# Nanobody changes at the surface of a bacterial DUF924 protein

A phenylalanine in a loop near the C terminus marks this site on the target, a bacterial DUF924 domain-containing protein. The surrounding surface is largely helical and mixes aromatic and polar side chains.

Target sequence: MNNTIEAILTFWFGELDEHGYAAEERNKLWFQGGAATDAAIRTQFGAVHKQAQQGELDHWAGQPRGRLALIIVLDQFSRNIFRGSGAAFSGDSKALELCQEGLRLQHDLQLAPSEQVFFYLPLEHSENLADQKRCVELYTKLRDAAPPAYRKRAQSNLDYAVKHQEIIEQFGRFPHRNKALGRTSTEQEQRYLETATTFGQ

Starting nanobody (VHH) sequence: QVQLVESGGGLVQAGDSLRLSCAASGRTEYVAAMGWFRQAPGKERERVASISLLSGSTDYADSVKGRFTISRDNAKRTLYLQMNTLKPEDTAVYYCAAKDFFNDIYWGQGTQVTVSS

In silico complex, binder last:
Amino acid sequence: MNNTIEAILTFWFGELDEHGYAAEERNKLWFQGGAATDAAIRTQFGAVHKQAQQGELDHWAGQPRGRLALIIVLDQFSRNIFRGSGAAFSGDSKALELCQEGLRLQHDLQLAPSEQVFFYLPLEHSENLADQKRCVELYTKLRDAAPPAYRKRAQSNLDYAVKHQEIIEQFGRFPHRNKALGRTSTEQEQRYLETATTFGQ
Amino acid sequence: QVQLVESGGGLVQAGDSLRLSCAASGRTEYVAAMGWFRQAPGKERERVASISLLSGSTDYADSVKGRFTISRDNAKRTLYLQMNTLKPEDTAVYYCAAKDFFNDIYWGQGTQVTVSS
């Protein structure tokens, strides 16, 4: 197996426990981020990210772990590398294709539960309602299969998938991306964004 | 899912300055606004200051304008409240708050600020 694939997965997940779950503190890496994390990803994986975007690593998708690594590079590392820019979303279309093909090939079923969360995440980032519904279905299965000790985490992931689906049902796109993507918000979207940025006082 | 931890409260004398900090953790990528609220004994909680993470716009209650400054360190996901020229009327438990793009509001546990004359 390619050392770069395993370096990406070890960086992202650390050591999985006996049930296939990453340690709880990985949530800081994944969702809390910060300048230090962004810099580490640019330094360690900036070149591999560029290769992934250019199609030079597409052969990784022949194996479940290689596909997952490529998804993470395109979906997650793009966000770390290009934080604040529309370029953060530039890998989403390709990551989605990798996810959907991987589902058809059942590559996700060869991965641990924490790995599956990120395998499916491109669906949550899609502005297509069918992809959103598929994401909710898959995270529901992860929640239902989770051992009791992990069920709160699995429920949290499902809750966020449902929240994303509700936005796409309402607007057909994510209004909070409009500024970064150079998209003009509709009046309804502007009211939604204003509500989100105030405390109603 | 978003966790907020305040620090920096304490007992000070009127005229002193104090700086509150609020560390945010968890799923912070969707946070759209942050703010400081306070609650004095027997009174309702009131907004002190807020900042939009989308635009950087700030807003202040009239009672603190010119004395308090809200700011944020984007890299650290830390919110600050610089409180200058403190008055006994500023005595309260101060709460950090965050609001996300899904309209959920998250609260810290609060930090006590006591201003004696």

All structures and binding effects were predicted, not measured, and may be mistaken. Residues are numbered sequentially along each chain, not by an antibody scheme. Changes always refer to the binder, and each mutant was made from, and compared with, the best design so far.

## 1. G35E and A97M

The G35E/A97M mutant was predicted to be far less able to bind, and was discarded. Binder Ala97 in CDR3 had rested against target Phe199, which Gly35 in CDR1 grazed. No reliable pose emerged, perhaps because larger side chains crowded the space for that ring.

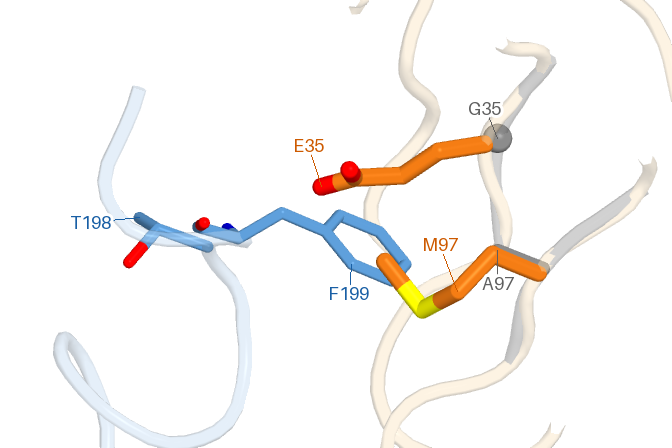
G35E and A97M overlaid on the earlier pose near target Thr198 and Phe199, with old side chains gray, new ones orange and target residues blue. The close-ups each come from a single predicted structure, whose polar contacts are dashed; a bond that most other predictions lack is treated as absent in the text.

## 2. D100S and F102K

Together, D100S and F102K pushed predicted binding sharply downward and were dropped. In CDR3, Phe102 had lain against target Tyr160, Lys163, His164 and Ile167, while Asp100 brushed Lys163 and Ala196. The mutant could not be placed confidently. Trading an aromatic ring for a positive charge beside target Lys163, while removing a nearby acid, plausibly suited this patch poorly.

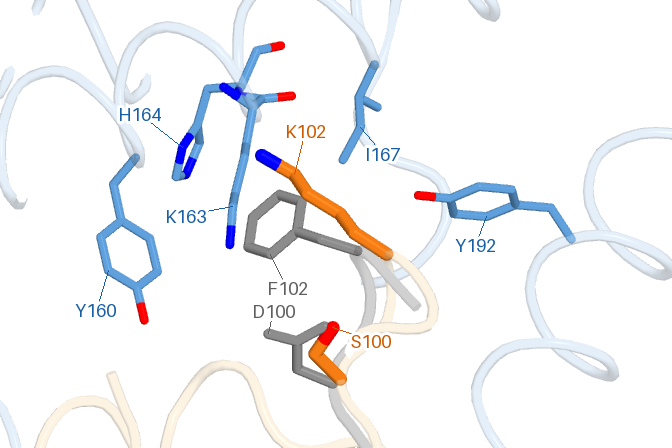
F102K and D100S overlaid on the earlier pose near target Tyr160, Lys163, His164 and Ile167.

## 3. S52N and Y106S

Following S52N and Y106S, the binder was predicted to bind more strongly, and both were carried forward. In CDR2, Ser52 had hardly reached target Thr197, whereas the longer asparagine leaned on it and formed a hydrogen bond. CDR3 position 106 gave up slight contact with target Tyr160 and Lys163, and binder Phe101 gained contact with target Ala196. Either change could have accounted for the gain.

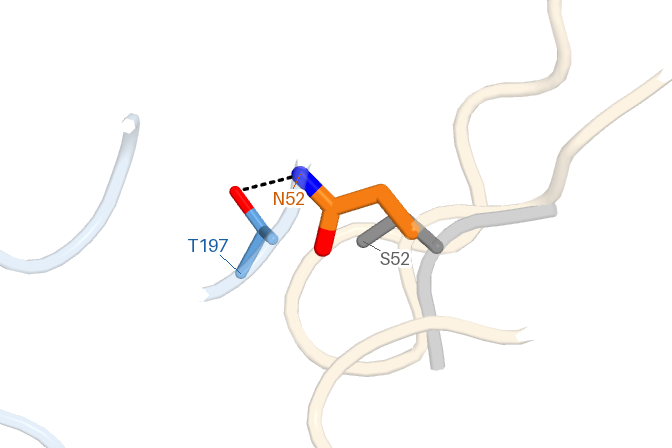
S52N beside target Thr197.

## 4. T28V, G35V and F101Y

With T28V, G35V and F101Y present, the modelled hold loosened greatly, and none was kept. CDR1 position 28 remained peripheral, still skimming target Phe31 but no longer Gln32. Val35 pressed against target Phe199, while binder Ser50 lost that contact. In CDR3, Tyr101 retained the phenylalanine's contacts with target His176, Tyr192 and Leu193, but lost Ala196. Binder Arg27 gained a salt bridge to target Glu124. These shifts did not clearly explain so large a loss, although valine may have disturbed the seating of Phe199.

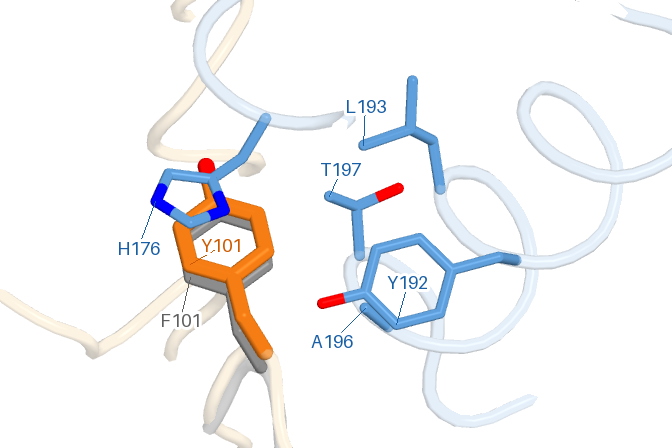
F101Y among target His176, Tyr192, Leu193 and Ala196.

## 5. E29I and V31I

The E29I/V31I mutant was expected to bind better and became the best design so far. In CDR1, Glu29 had by then only grazed target Phe31. Ile29 nestled against Phe31 and Gln32 and made a backbone hydrogen bond with Phe31, while binder position 31 still had no steady contact. Binder Gly26 and Thr28 also gained hydrogen bonds to this target segment. Elsewhere, binder Gln1, Tyr30 and Ala32 lost interactions with target Ser156, His164 and Thr197, respectively. A hydrophobic side chain probably suited the aromatic neighbor better than a carboxylate, though an indirect contribution from V31I remained possible.

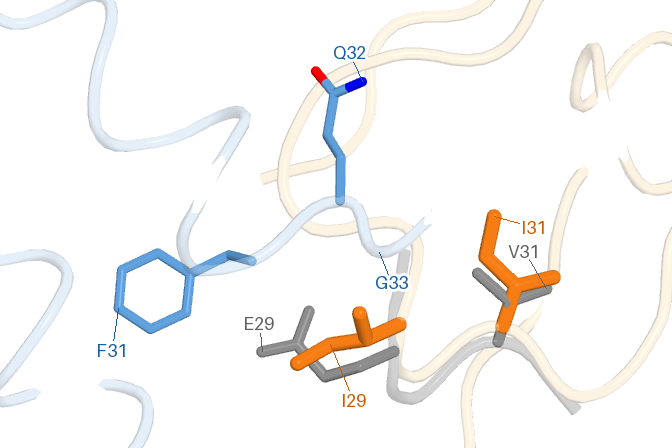
E29I and V31I near target Phe31, Gln32 and Gly33.

## 6. N52H and K99N

N52H and K99N left predicted binding essentially where it was and were not adopted. His52 touched target Thr197 without the asparagine's hydrogen bond. In CDR3, Lys99 had hydrogen-bonded to the backbone of target Thr195 and Thr198; Asn99 bonded to that of Thr195 and Ala196, and likewise lay against Ala196 and Phe199. Other contacts were both gained and lost. A neutral polar group thus appeared able to stand in for the charged one here.

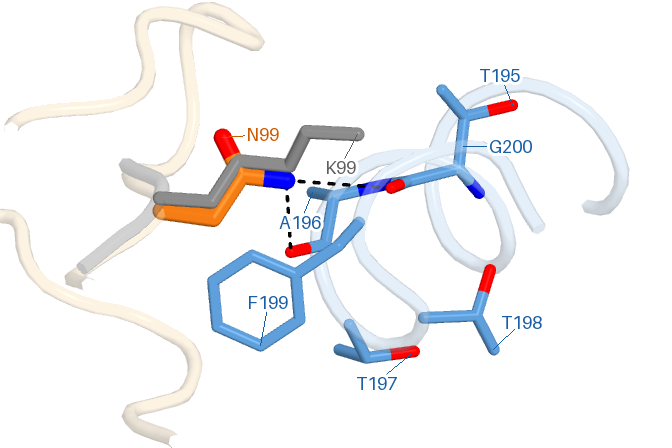
K99N beside target Thr195, Ala196, Thr198 and Phe199.

## 7. Y30W, M34Y and A97F

After Y30W, M34Y and A97F, computed binding was much weaker, and the mutant was rejected. In CDR1, Tyr30 had rested on target Tyr160 and His164, and Met34 had skimmed target Phe199, next to binder Ala97. No dependable pose was found. Added aromatic bulk may have overfilled the space around Phe199, but the effect of Trp30 could not be separated.

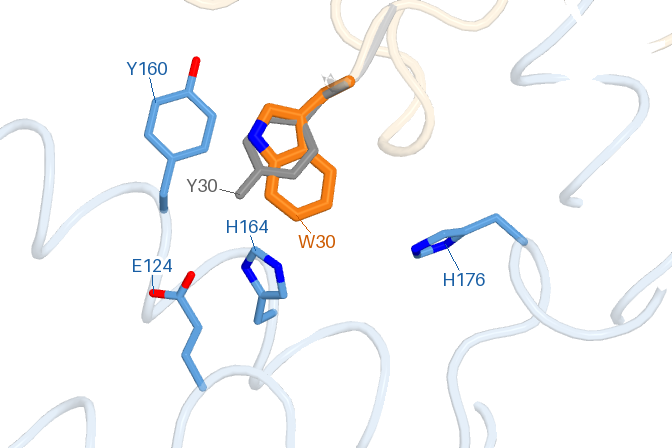
Y30W overlaid on the earlier pose near target Glu124, Tyr160, His164 and His176.

## 8. T28A, I29V and Y30M

With T28A, I29V and Y30M, the predicted grip slackened markedly, and the changes were set aside. Binder Thr28 and Ile29 had secured CDR1 to target Phe31 and Gln32, and Tyr30 had met target Tyr160 and His164. The mutant's placement was uncertain. Trimming neighboring side chains and removing a ring may have left the loop too little surface to seat itself.

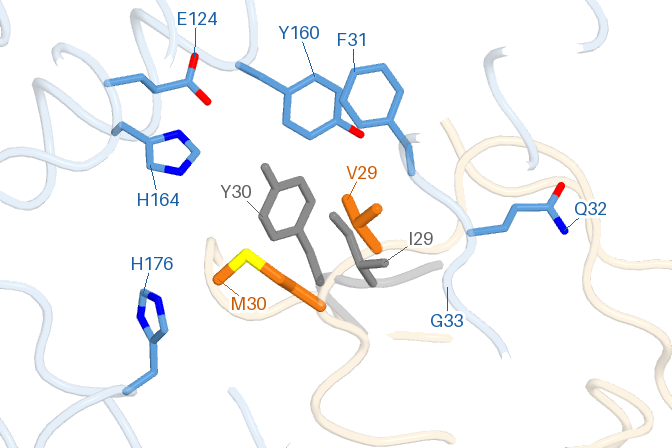
I29V and Y30M overlaid on the earlier pose near target Phe31, Gln32, Tyr160 and His164.

## 9. L54S and I105M

The L54S/I105M mutant was predicted to be less able to bind and was not kept. In CDR2, Leu54 had covered target Thr197, a contact the small, polar serine lost. In CDR3, Met105 engaged target Phe199 more fully than isoleucine had. Binder Tyr30 and Arg77 gained contacts with target Glu124 and Gln32, respectively, but Gly26 and Thr28 lost their hydrogen bonds to the target's Phe31–Gln32 segment. The losses apparently outweighed the gains.

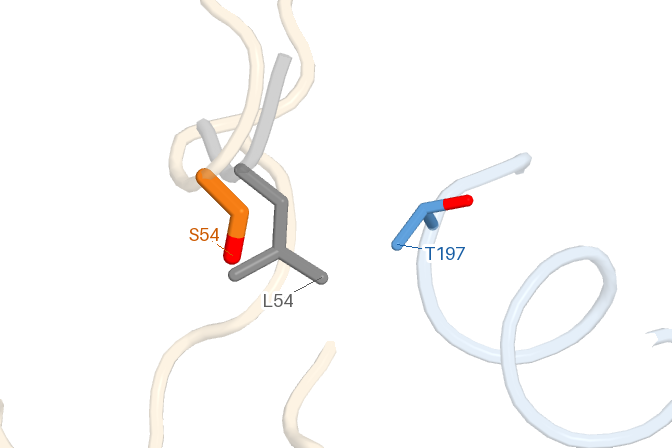
L54S beside target Thr197.

## 10. G26N, A32V and G35Y

G26N, A32V and G35Y drove predicted binding steeply downward and were discarded. All replaced small CDR1 residues: the Gly26 backbone had bonded to target Gln32, Ala32 had sat against target Ala196, and Gly35 had bordered target Phe199. No trustworthy pose resulted. Crowding or lost glycine flexibility could have been responsible.

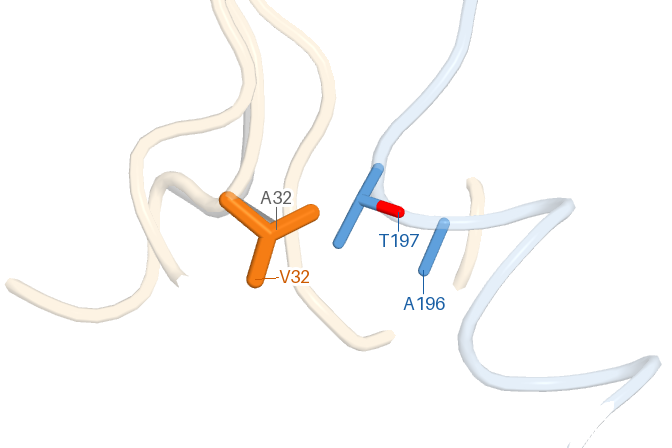
A32V overlaid on the earlier pose near target Ala196 and Thr197.

## 11. Y30L and N52L

Following Y30L and N52L, the binder was expected to bind far more weakly, and neither was retained. Leucine replaced both the ring facing target Tyr160 and His164 and the amide bonded to target Thr197. The complex could not be modelled confidently. As in mutant 8, losing the flat aromatic surface at binder position 30 was a possible cause.

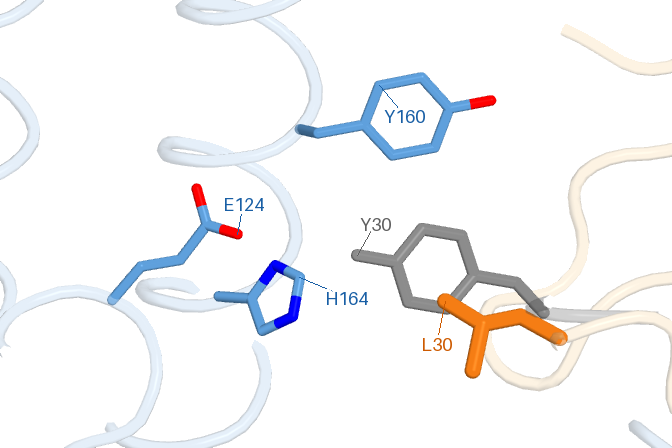
Y30L overlaid on the earlier pose near target Glu124, Tyr160 and His164.

## 12. G35D and N52D

With G35D and N52D, the computed hold loosened drastically, and the pair was dropped. Carboxylates replaced the glycine bordering target Phe199 and the asparagine bonded to target Thr197, and no convincing pose remained. Burying charge beside an aromatic ring is usually costly, although the loss with valine in mutant 4 suggested that size also mattered at binder position 35.

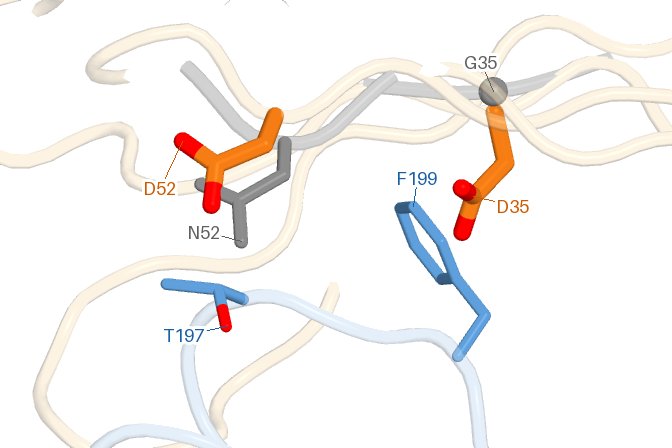
N52D and G35D overlaid on the earlier pose near target Thr197 and Phe199.

## 13. M34I and A97R

The M34I/A97R mutant was predicted to bind much less well and was rejected. Neither new residue retained contact with target Phe199, and Arg97 merely brushed target Ala196. Binder Asn52 also let go of target Thr197, and Gly26 of target Gln32. As with methionine and phenylalanine, a large residue at position 97 may have denied Phe199 its place.

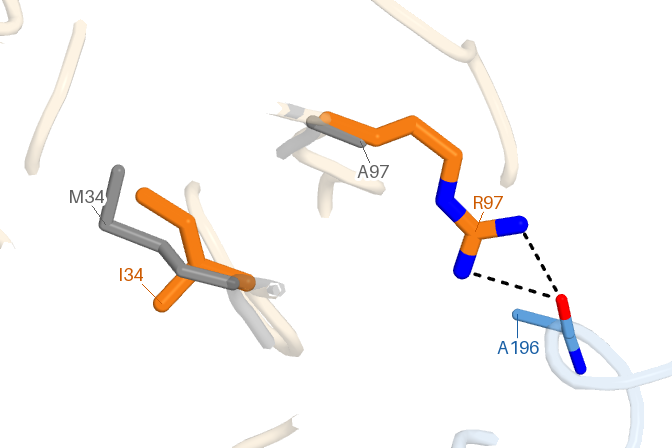
A97R and M34I near target Ala196, with the old binder overlaid on the new pose.

## 14. T28V, N52S and N103L

T28V, N52S and N103L moved predicted binding upward and were carried forward. In CDR3, Asn103 had hydrogen-bonded to the backbone of target Ala196, whereas Leu103 spread across target Tyr192, Thr195 and Ala196. Val28 exchanged hydrogen bonds to target Phe31 and Gln32 for packing against Gln32, and the restored Ser52 only grazed target Thr197. Broader nonpolar contact plausibly outweighed the lost bonds, though no change was isolated. Evidently Asn52 was dispensable, and Val28, also present in mutant 4, was tolerated in this setting.

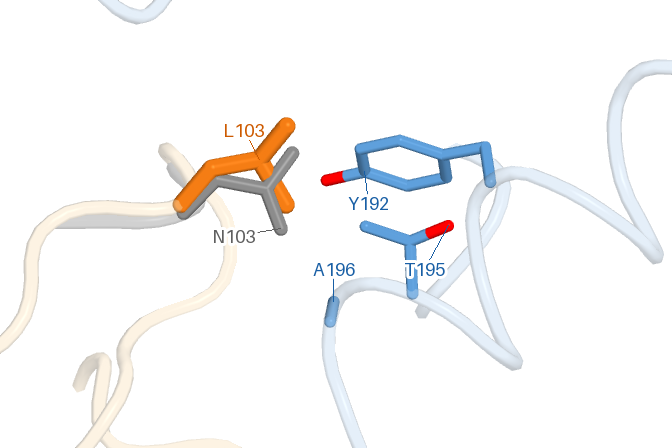
N103L against target Tyr192, Thr195 and Ala196.

## 15. Y30W and F101A

After Y30W and F101A, modelled binding was weaker, and neither was adopted. Trp30 preserved the tyrosine's contacts with target Tyr160 and His164. Ala101 kept the backbone hydrogen bond to target Tyr192 but lost the ring's contact with His176. That loss was the likelier explanation, although tryptophan may have contributed.

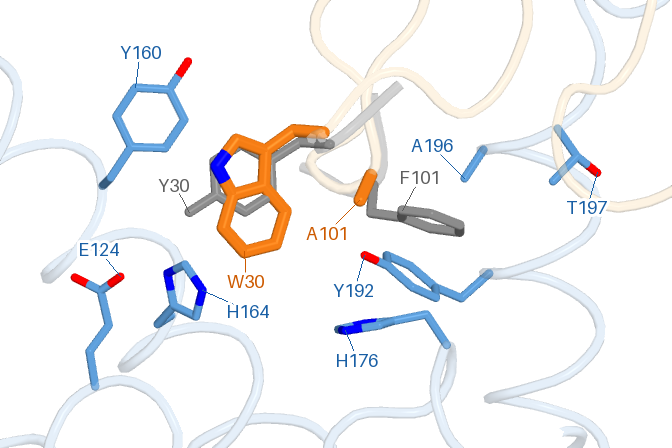
F101A and Y30W near target Tyr160, His164, His176 and Tyr192.

## The best design

Mutant 14 was best overall, with a confidently modelled interface and far better predicted binding than the starting nanobody. It carried T28V, E29I, V31I, N103L and Y106S.

Final sequence: QVQLVESGGGLVQAGDSLRLSCAASGRVIYIAAMGWFRQAPGKERERVASISLLSGSTDYADSVKGRFTISRDNAKRTLYLQMNTLKPEDTAVYYCAAKDFFLDISWGQGTQVTVSS

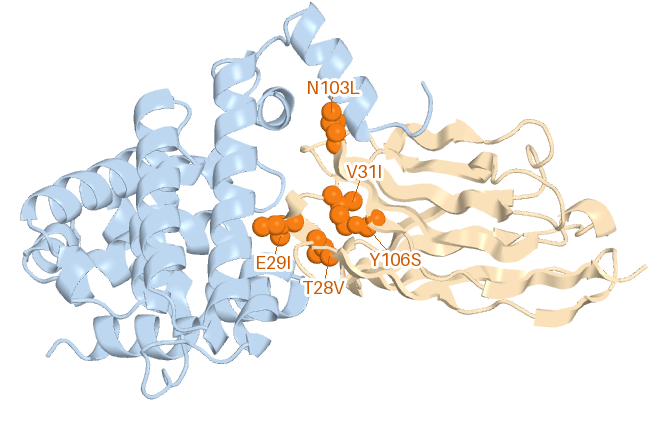
The final complex, with the target pale blue, the binder pale orange and side chains differing from the start as orange spheres.

## What the target wants from a binder

The predictions favored room for target Phe199, lined by binder Ala33, Phe37, Ser50, Ala97 and Lys99, with glycine at 35. They favored aromatic rings at binder positions 30 and 102 against the target's Tyr160–His164 face, and at 101 against His176. The best design also paired binder Asp104 with target Lys163 and offered hydrogen-bond donors at position 99 to the target backbone around Thr195.

At the edges, the models favored aliphatic side chains: binder Val28 and Ile29 at target Phe31 and Gln32, Leu54 at Thr197, and Leu103 across Tyr192, Thr195 and Ala196. Binder position 52 accommodated serine, asparagine or histidine.

Because changes always came in combination, these single-position preferences remain inferences. The predictions argued chiefly against bulk or charge at binder positions 35 and 97, lysine at 102, and removal of the rings at 30 and 101.